# Designing a nanobody against a dynactin domain-containing protein

A tryptophan on a helix, flanked by small alanines, is the most distinctive residue of this site. The target was a dynactin domain-containing protein from Spirurina, possibly just one domain of it, and the binder was a 125-residue nanobody.

Target sequence: MRREHVTKSHKAEQWAQCAKFNYLLNALECVLRKFESAVQHCSVERLSRLAQLQLEMAAQERMIDQYIDLLKTDHLDENTSSANLEKGITYFQELFGILI

Starting nanobody: QVQLVESGGGSVQAGGSLRLSCAASGSTSSINLMGWFRQAPGKEREGVAALLTNFGGTYYADSVKGRFTVSLDNAKNTVYLQMNSLKPEDTALYYCAALVAIRTGTGGDTLRWYWGQGTQVTVSA

This is the structural model for those sequences.
């Protein structure tokens, strides 16, 4: 079996990875929007914490934009790691539970 | 818990056109990708065209680029494959496919392929 044959037969795997990113990106956007709403009602005593959180959220927004571009330009495949998206989702989900 | 029903297959002469439709029913809000695969006799099933439901990405096999167009009608939960400039090599059983997010009993989500029964496309020389 040639290596070319194996790589040509992985369209289902590539498209599954794109669908996974489509799902994870929506999940992260949803978590960030919920967090943003909750943070906007924070007291004055939490202003320095809010500024730090906003910087962290902005980094996630930039990462989201980068992955959306990969999806739209067909530059995402099964070798593209979803680990950074998964860590971001977990981080903000856990942080949201602490602040609520 | 997604059902997919294809239609629009048939016989056509080379150079002709056909439009395939695939209506999705059931828990359609969890669909992340819809697309088309095909399988000719003696060959492996291959991806033809697909699209993402949220971010607008579309994908095509090299052999169909410029001739086939995949599109989605969100109101009807229906994906279409417009097939133009058909060639005998396009003869195959065409399957509609969807990738659906499934919540597991352990609290994690997973993606699962759902398949239609297929619709035959035959292109004569």

All structures and binding outcomes here came from computation, not measurement. Numbering runs sequentially along each chain, without an antibody numbering scheme. Each trial changed the nanobody and was compared with the reference, the best design up to that point.

## Trial 1

The changes were N to Q at position 32, A to V at 101 and D to S at 109. All three original residues touched target Y23, and binder N32 also met target A19 and N22.

Binding was predicted to improve, and all three changes entered the reference. Q32 kept its predecessor's contacts, V101 still lay against target Y23, and S109 only grazed it. New hydrogen bonds joined binder R103 to target Y23 and binder T53 to target N22, while binder F55 reached target E29. These may have contributed, though no single change could be credited.

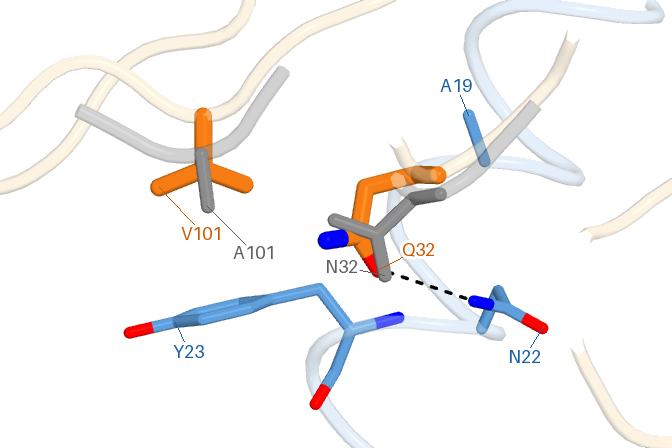
N to Q at 32 and A to V at 101 beside target A19, N22 and Y23, with old side chains gray, new ones orange and target residues blue. In every panel, a dashed line is a polar contact in that particular model; the text goes by what most predictions agree on, which may be fewer bonds.

## Trial 2

L became H at position 52, and R became K at both 103 and 112. Binder L52 had rested against target C18, N22 and L71, R103 had hydrogen-bonded to target Y23, and R112 had no stable contact.

Predicted affinity worsened sharply, and no reliable pose emerged. A polar ring may fit poorly between cysteine and leucine.

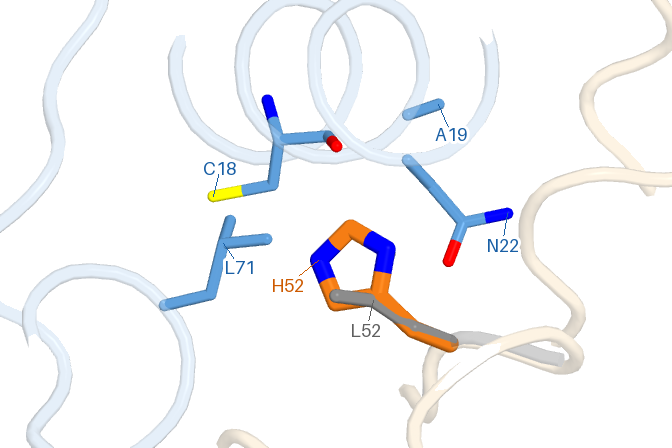
L to H at 52, overlaid on the earlier pose, near target C18, N22 and L71.

## Trial 3

This trial changed F to L at position 55, Y to K at 59 and L to V at 111. Binder F55 had covered target N22, L25, N26, E29 and I68. Binder Y59 had met target W15, C18 and D74 and hydrogen-bonded to the L71 backbone, while binder L111 touched target A19 and K20.

Under these changes, predicted affinity went down steeply, leaving the pose uncertain. Removing two aromatic rings probably sacrificed broad contact surfaces.

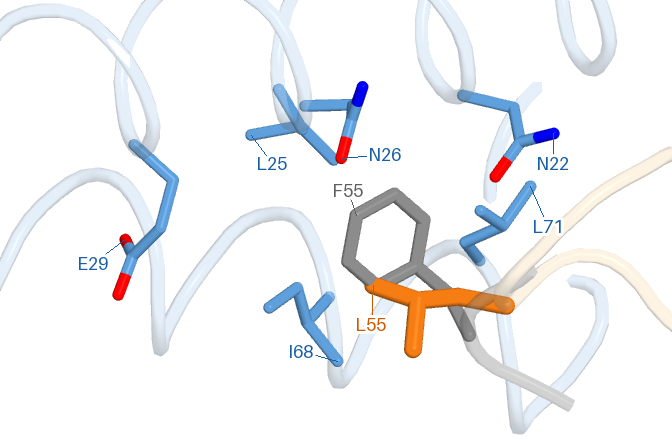
F to L at 55 near target L25, E29 and I68.

## Trial 4

The changes were L to I at position 52, F to H at 55 and Y to F at 114. The first two sites adjoined target L71 and I68 respectively; binder Y114 had no lasting contact.

Modelled binding was greatly impaired, with no dependable pose. Isoleucine branches closer to the backbone than leucine, and histidine is more polar than phenylalanine, so either could have disturbed the packing.

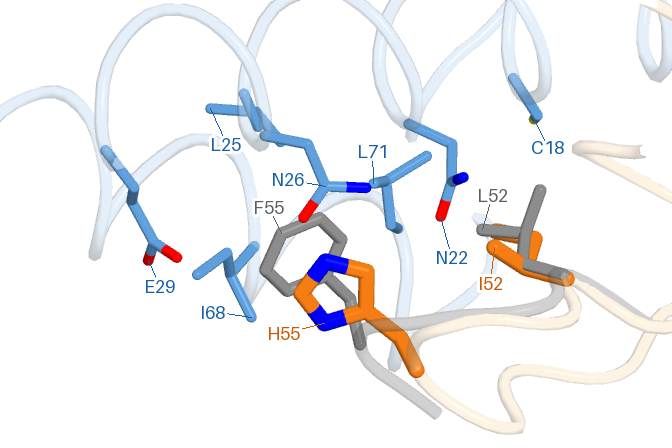
F to H at 55 and L to I at 52, overlaid on the earlier pose, near target C18, I68 and L71.

## Trial 5

Q became Y at position 32, F became I at 55 and R became E at 112. Binder Q32 had hydrogen-bonded to target N22 and the Y23 backbone, F55 had covered the patch around target L25, and R112 lacked a partner.

Expected affinity worsened greatly, and the model found no convincing placement. Tyrosine may have crowded the helix, while isoleucine could not supply a flat ring.

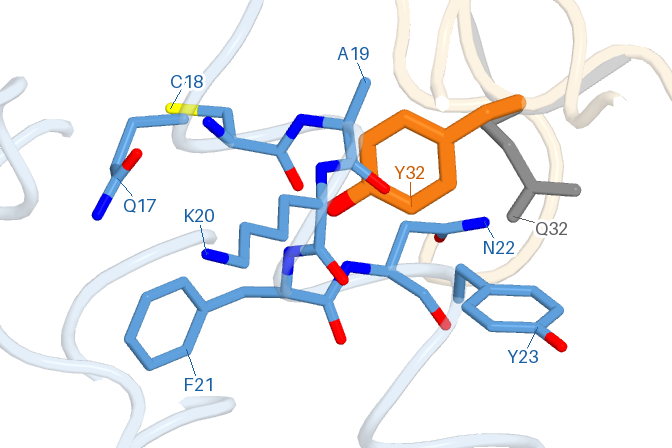
Q to Y at 32, overlaid on the earlier pose, near target A19, N22 and Y23.

## Trial 6

This trial changed Q back to N at position 32, F to Q at 55 and Y to H at 59. The outgoing residues had engaged target N22, L25 and W15 respectively, among others.

Predicted affinity fell steeply, and the pose shifted. Binder N32 touched only target Y23, Q55 brushed target N22, and H59 met only target W15. Since N32 had bonded well in the starting design, the lost aromatic packing seemed the likelier cause.

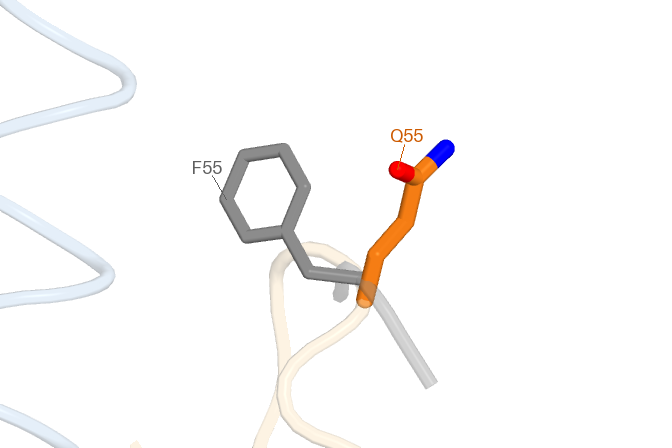
F to Q at 55, with the old binder overlaid on the new pose and no target residue close enough to draw.

## Trial 7

The changes were A to V at position 50, T to A at 104 and T to S at 110. Binder A50 had sat against target W15, T104 had no steady partner, and T110 had skimmed target R2 and E4.

Binding was predicted to be severely impaired, without a trustworthy pose. The tryptophan may leave too little room for valine's extra methyl groups.

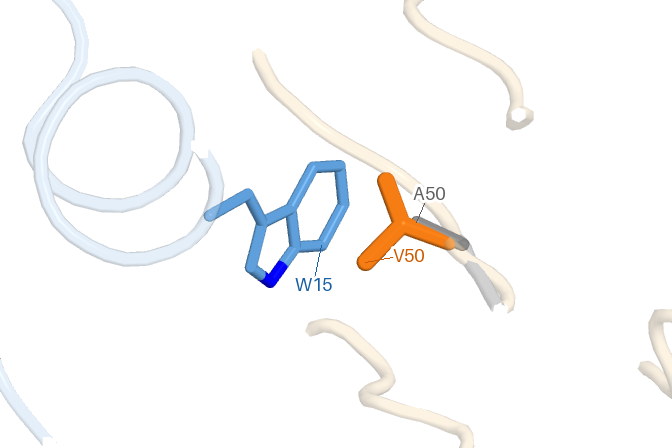
A to V at 50, overlaid on the earlier pose, beside target W15.

## Trial 8

Q became I at position 32, T became I at 53 and F became L at 55. All three outgoing residues had contacted target N22, the first two through hydrogen bonds.

Computed affinity worsened markedly, and the pose was unresolved. Isoleucine side chains cannot hydrogen-bond, so the target's amide probably lost partners.

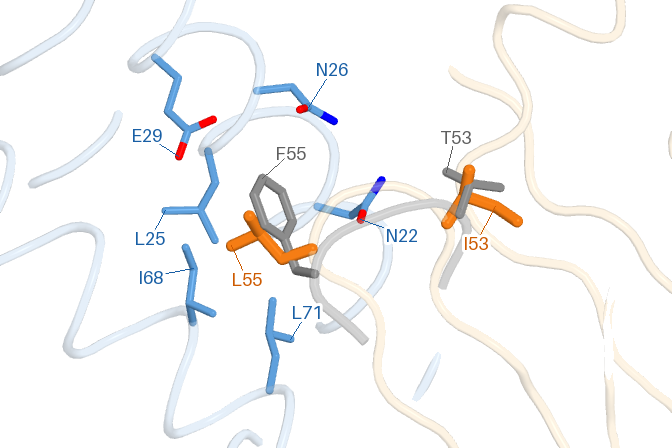
F to L at 55 and T to I at 53, overlaid on the earlier pose, near target N22, L25 and I68.

## Trial 9

This trial changed Q to I at position 32, R to K at 103 and L to H at 111. Binder Q32 and R103 had both hydrogen-bonded to target Y23, and L111 had lain against target A19 and K20.

Under these changes, expected affinity dropped far, with no credible pose. Weakened polar contacts around the target tyrosine were one possible reason.

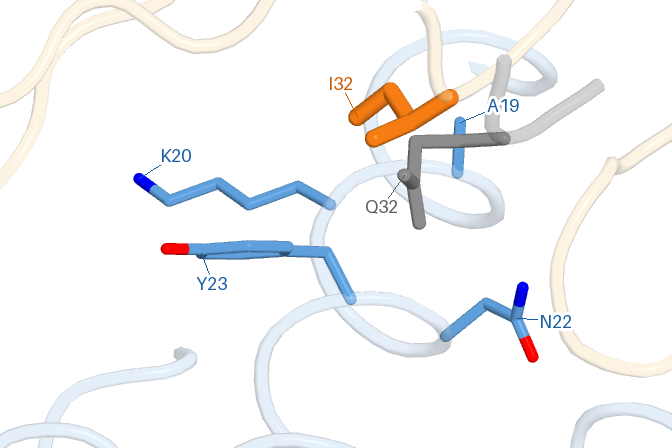
Q to I at 32 near target A19, N22 and Y23.

## Trial 10

The changes were Y to M at position 59, V to F at 101 and L to E at 111. The old residues had touched target W15, Y23 and A19 respectively, among others.

Modelled binding was heavily impaired, and no pose was secure. Methionine lacks the hydroxyl needed to hydrogen-bond to the target L71 backbone, and glutamate may have put charge against a nonpolar surface.

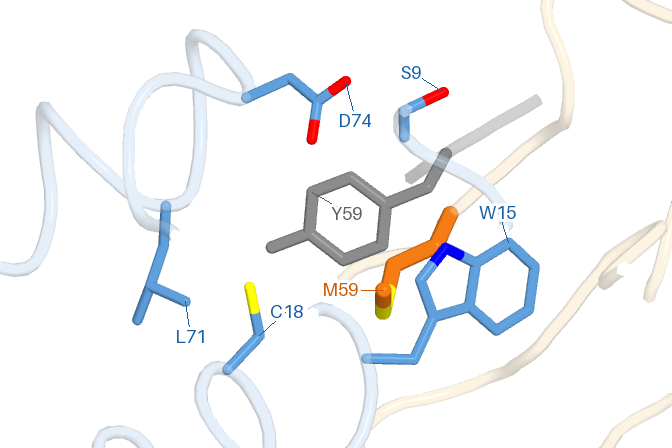
Y to M at 59 near target W15, C18, L71 and D74.

## Trial 11

A became V at position 50, Y became N at 59 and T became L at 104. Binder A50 and Y59 had both bordered target W15; T104 had no regular contact.

Predicted affinity worsened sharply, leaving no reliable placement. Enlarging one neighbour of the tryptophan while shrinking another plausibly spoiled the fit.

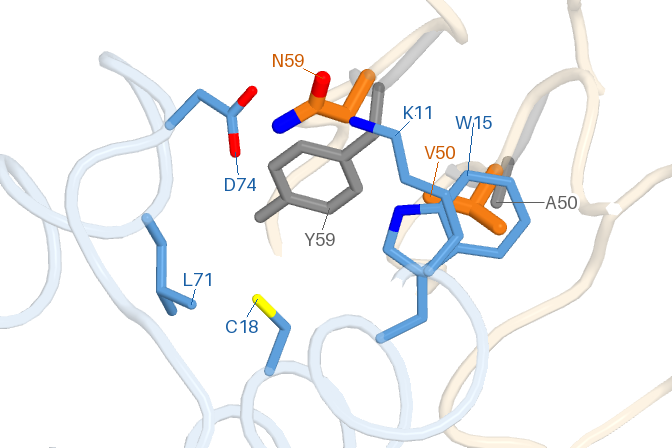
Y to N at 59 and A to V at 50, overlaid on the earlier pose, near target W15, C18 and L71.

## Trial 12

This trial changed T to I at position 53, F to L at 55 and R to H at 112. Binder T53 had hydrogen-bonded to target N22, F55 had spanned target L25 and I68, and R112 had no consistent partner.

Computed affinity went down greatly, with the pose in doubt. The changes at 53 and 55 were shared with trial 8, which cast suspicion on that pair without separating them.

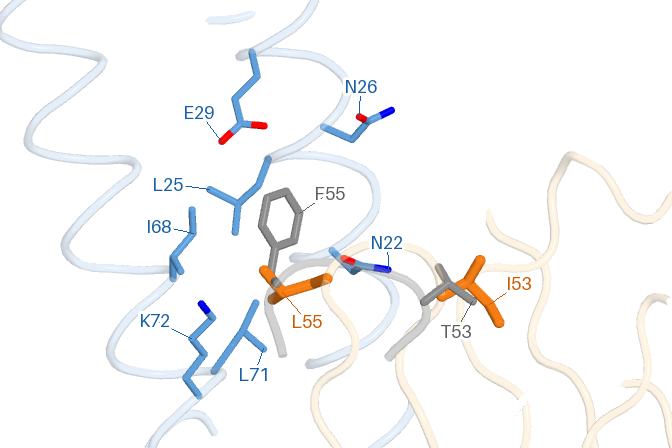
F to L at 55 and T to I at 53 near target N22, L25 and I68.

## Trial 13

The changes were Q to W at position 32, L to M at 52 and S to W at 109. Binder Q32 and L52 had flanked target N22, while S109 had grazed target Y23.

Binding was predicted to be far weaker, and no clear pose formed. Two tryptophans may have been too bulky beside the target tyrosine.

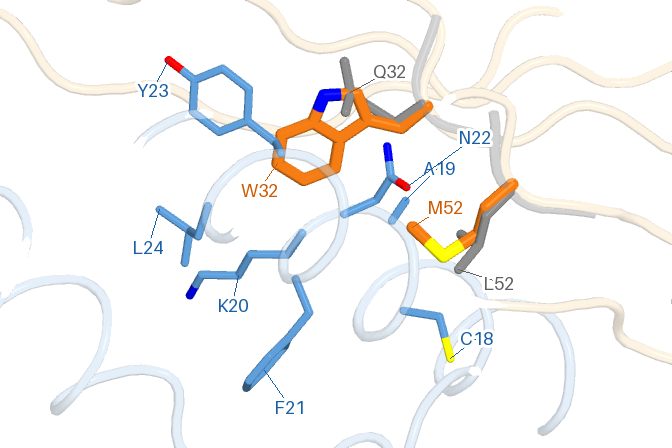
L to M at 52 and Q to W at 32, overlaid on the earlier pose, near target C18, N22 and Y23.

## Trial 14

Q became E at position 32, F became Y at 55 and T became D at 110. Binder Q32 had bonded to target N22 and Y23, F55 had reached target E29, and T110 had brushed target R2 and E4.

Expected affinity worsened, though a pose remained. Binder Y55 hydrogen-bonded to target E29, but N54 lost a hydrogen bond to target N22, and D110 made no steady contact. Binder E32 still bonded to target N22 but not to the Y23 backbone, perhaps because glutamate normally cannot donate a side-chain hydrogen bond.

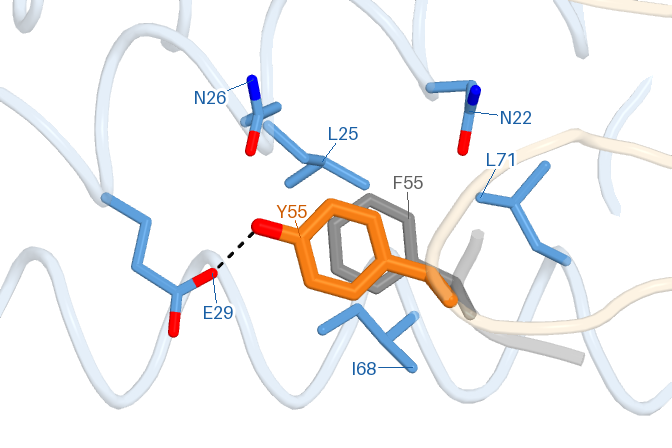
F to Y at 55 near target L25, E29 and I68.

## Trial 15

This trial changed F to L at position 55, G to H at 57 and L to P at 111. Binder F55 had covered target L25 and I68, G57 had skimmed target L71 and K72, and L111 had met target A19 and K20.

Under these changes, predicted affinity plunged, and no pose was convincing. Besides the lost ring, replacing glycine and introducing proline could have distorted both loops.

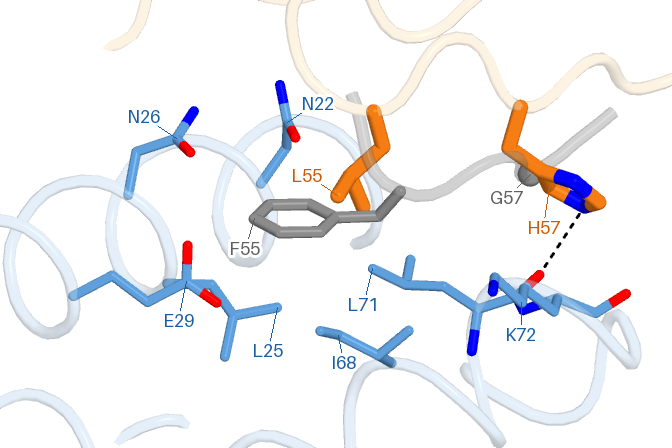
F to L at 55 and G to H at 57 near target L25, I68, L71 and K72.

## Trial 16

The changes were F to E at position 55, L to R at 111 and W to Q at 113. The old residues had lain against target E29, K20 and A12 respectively, among others.

Modelled binding was severely impaired, with no dependable pose. Binder E55 and R111 would each face a like charge, suggesting repulsion on top of lost hydrophobic contact.

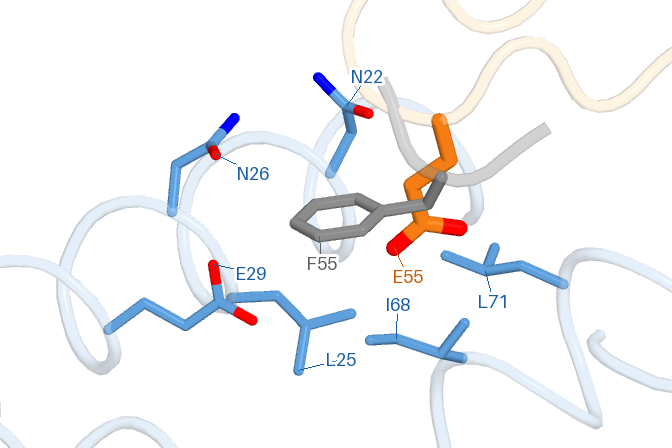
F to E at 55, overlaid on the earlier pose, near target L25, E29 and I68.

## Trial 17

S became G at position 30, F became Y at 55 and L became V at 99. Binder S30 had no stable contact, F55 had covered the patch around target L25, and L99 had touched target A16 and A19.

Predicted affinity improved, and all three changes joined the reference. Binder Y55 kept most of the ring's packing and hydrogen-bonded to target E29 and the N26 backbone. Binder V99 touched only target A19, while L111 and W113 gained target A16, perhaps using the vacated space. Binder G30 made no steady contact, and hydrogen bonds from binder N54 to target N22 and binder R103 to target Y23 were lost. Since Y55 also appeared in trial 14, its value probably depended on the accompanying changes.

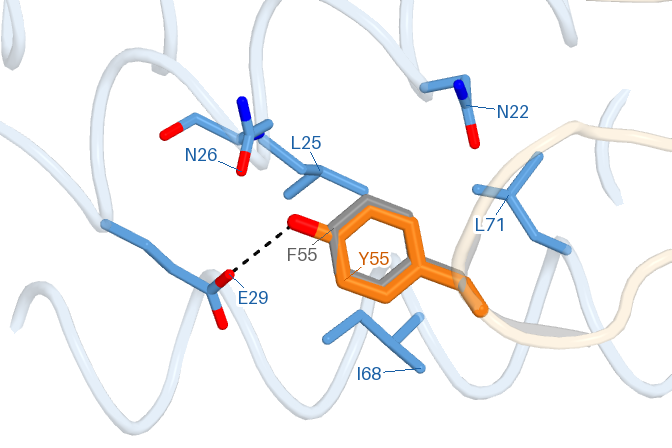
F to Y at 55 near target L25, N26, E29 and I68.

## Trial 18

This trial changed T to L at position 53, R to D at 103 and W to F at 113. Binder T53 had hydrogen-bonded to target N22, R103 had rested on target Y23, and W113 had covered target A12 and A16.

Under these changes, computed affinity went down. Binder F113 retained both alanine contacts, but L53 and D103 had no steady partners, making them the likelier causes.

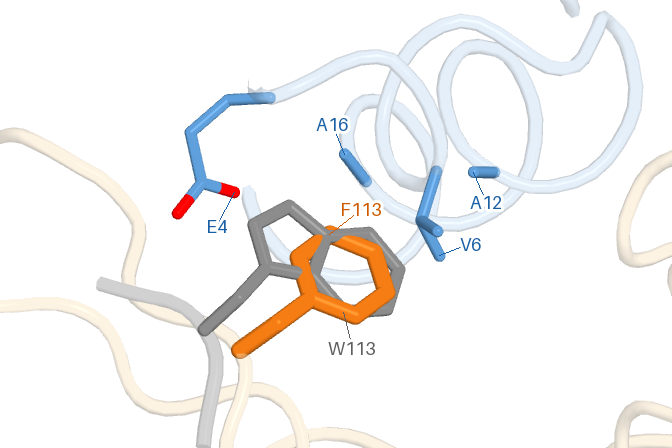
W to F at 113 near target A12 and A16.

## The final design

The best design came from trial 17, with G30, Q32, Y55, V99, V101 and S109 distinguishing it from the starting nanobody. It was predicted to bind far better than the start, with moderate confidence in the interface.

Final nanobody: QVQLVESGGGSVQAGGSLRLSCAASGSTSGIQLMGWFRQAPGKEREGVAALLTNYGGTYYADSVKGRFTVSLDNAKNTVYLQMNSLKPEDTALYYCAAVVVIRTGTGGSTLRWYWGQGTQVTVSA

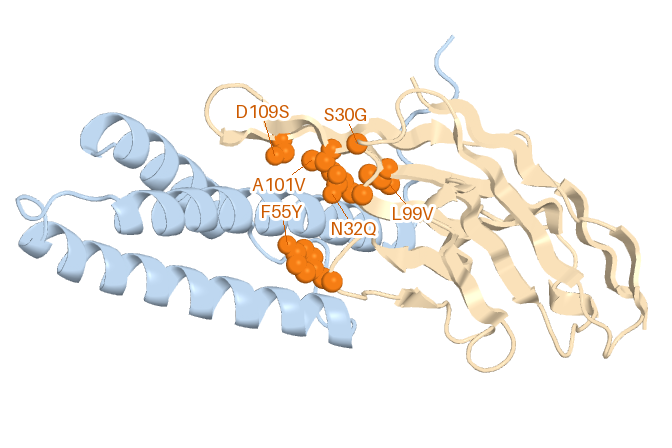
The final complex, with the target pale blue, the binder pale orange and side chains differing from the start as orange spheres.

## What the target wants

Because changes always came in groups, preferences at single positions remain inferences. The predictions favor enclosing target W15 with binder L33, F37, a small A50 and Y59, whose hydroxyl can also reach the target L71 backbone. They favor leucine at binder position 52 and a large aromatic ring at 55, over target L25 and I68, where tyrosine can also hydrogen-bond to target E29.

Around target N22 and Y23, they favor neutral hydrogen-bonding side chains such as binder Q32 and T53, with V101 and R103 against the tyrosine. Target A12, A16 and A19 suit nonpolar partners such as binder V99, L111 and W113.

The predictions argue against extra bulk at binder positions 32 and 50, aliphatic or smaller polar replacements at 55 and 59, loss of the hydroxyl at 53, and charge at 111.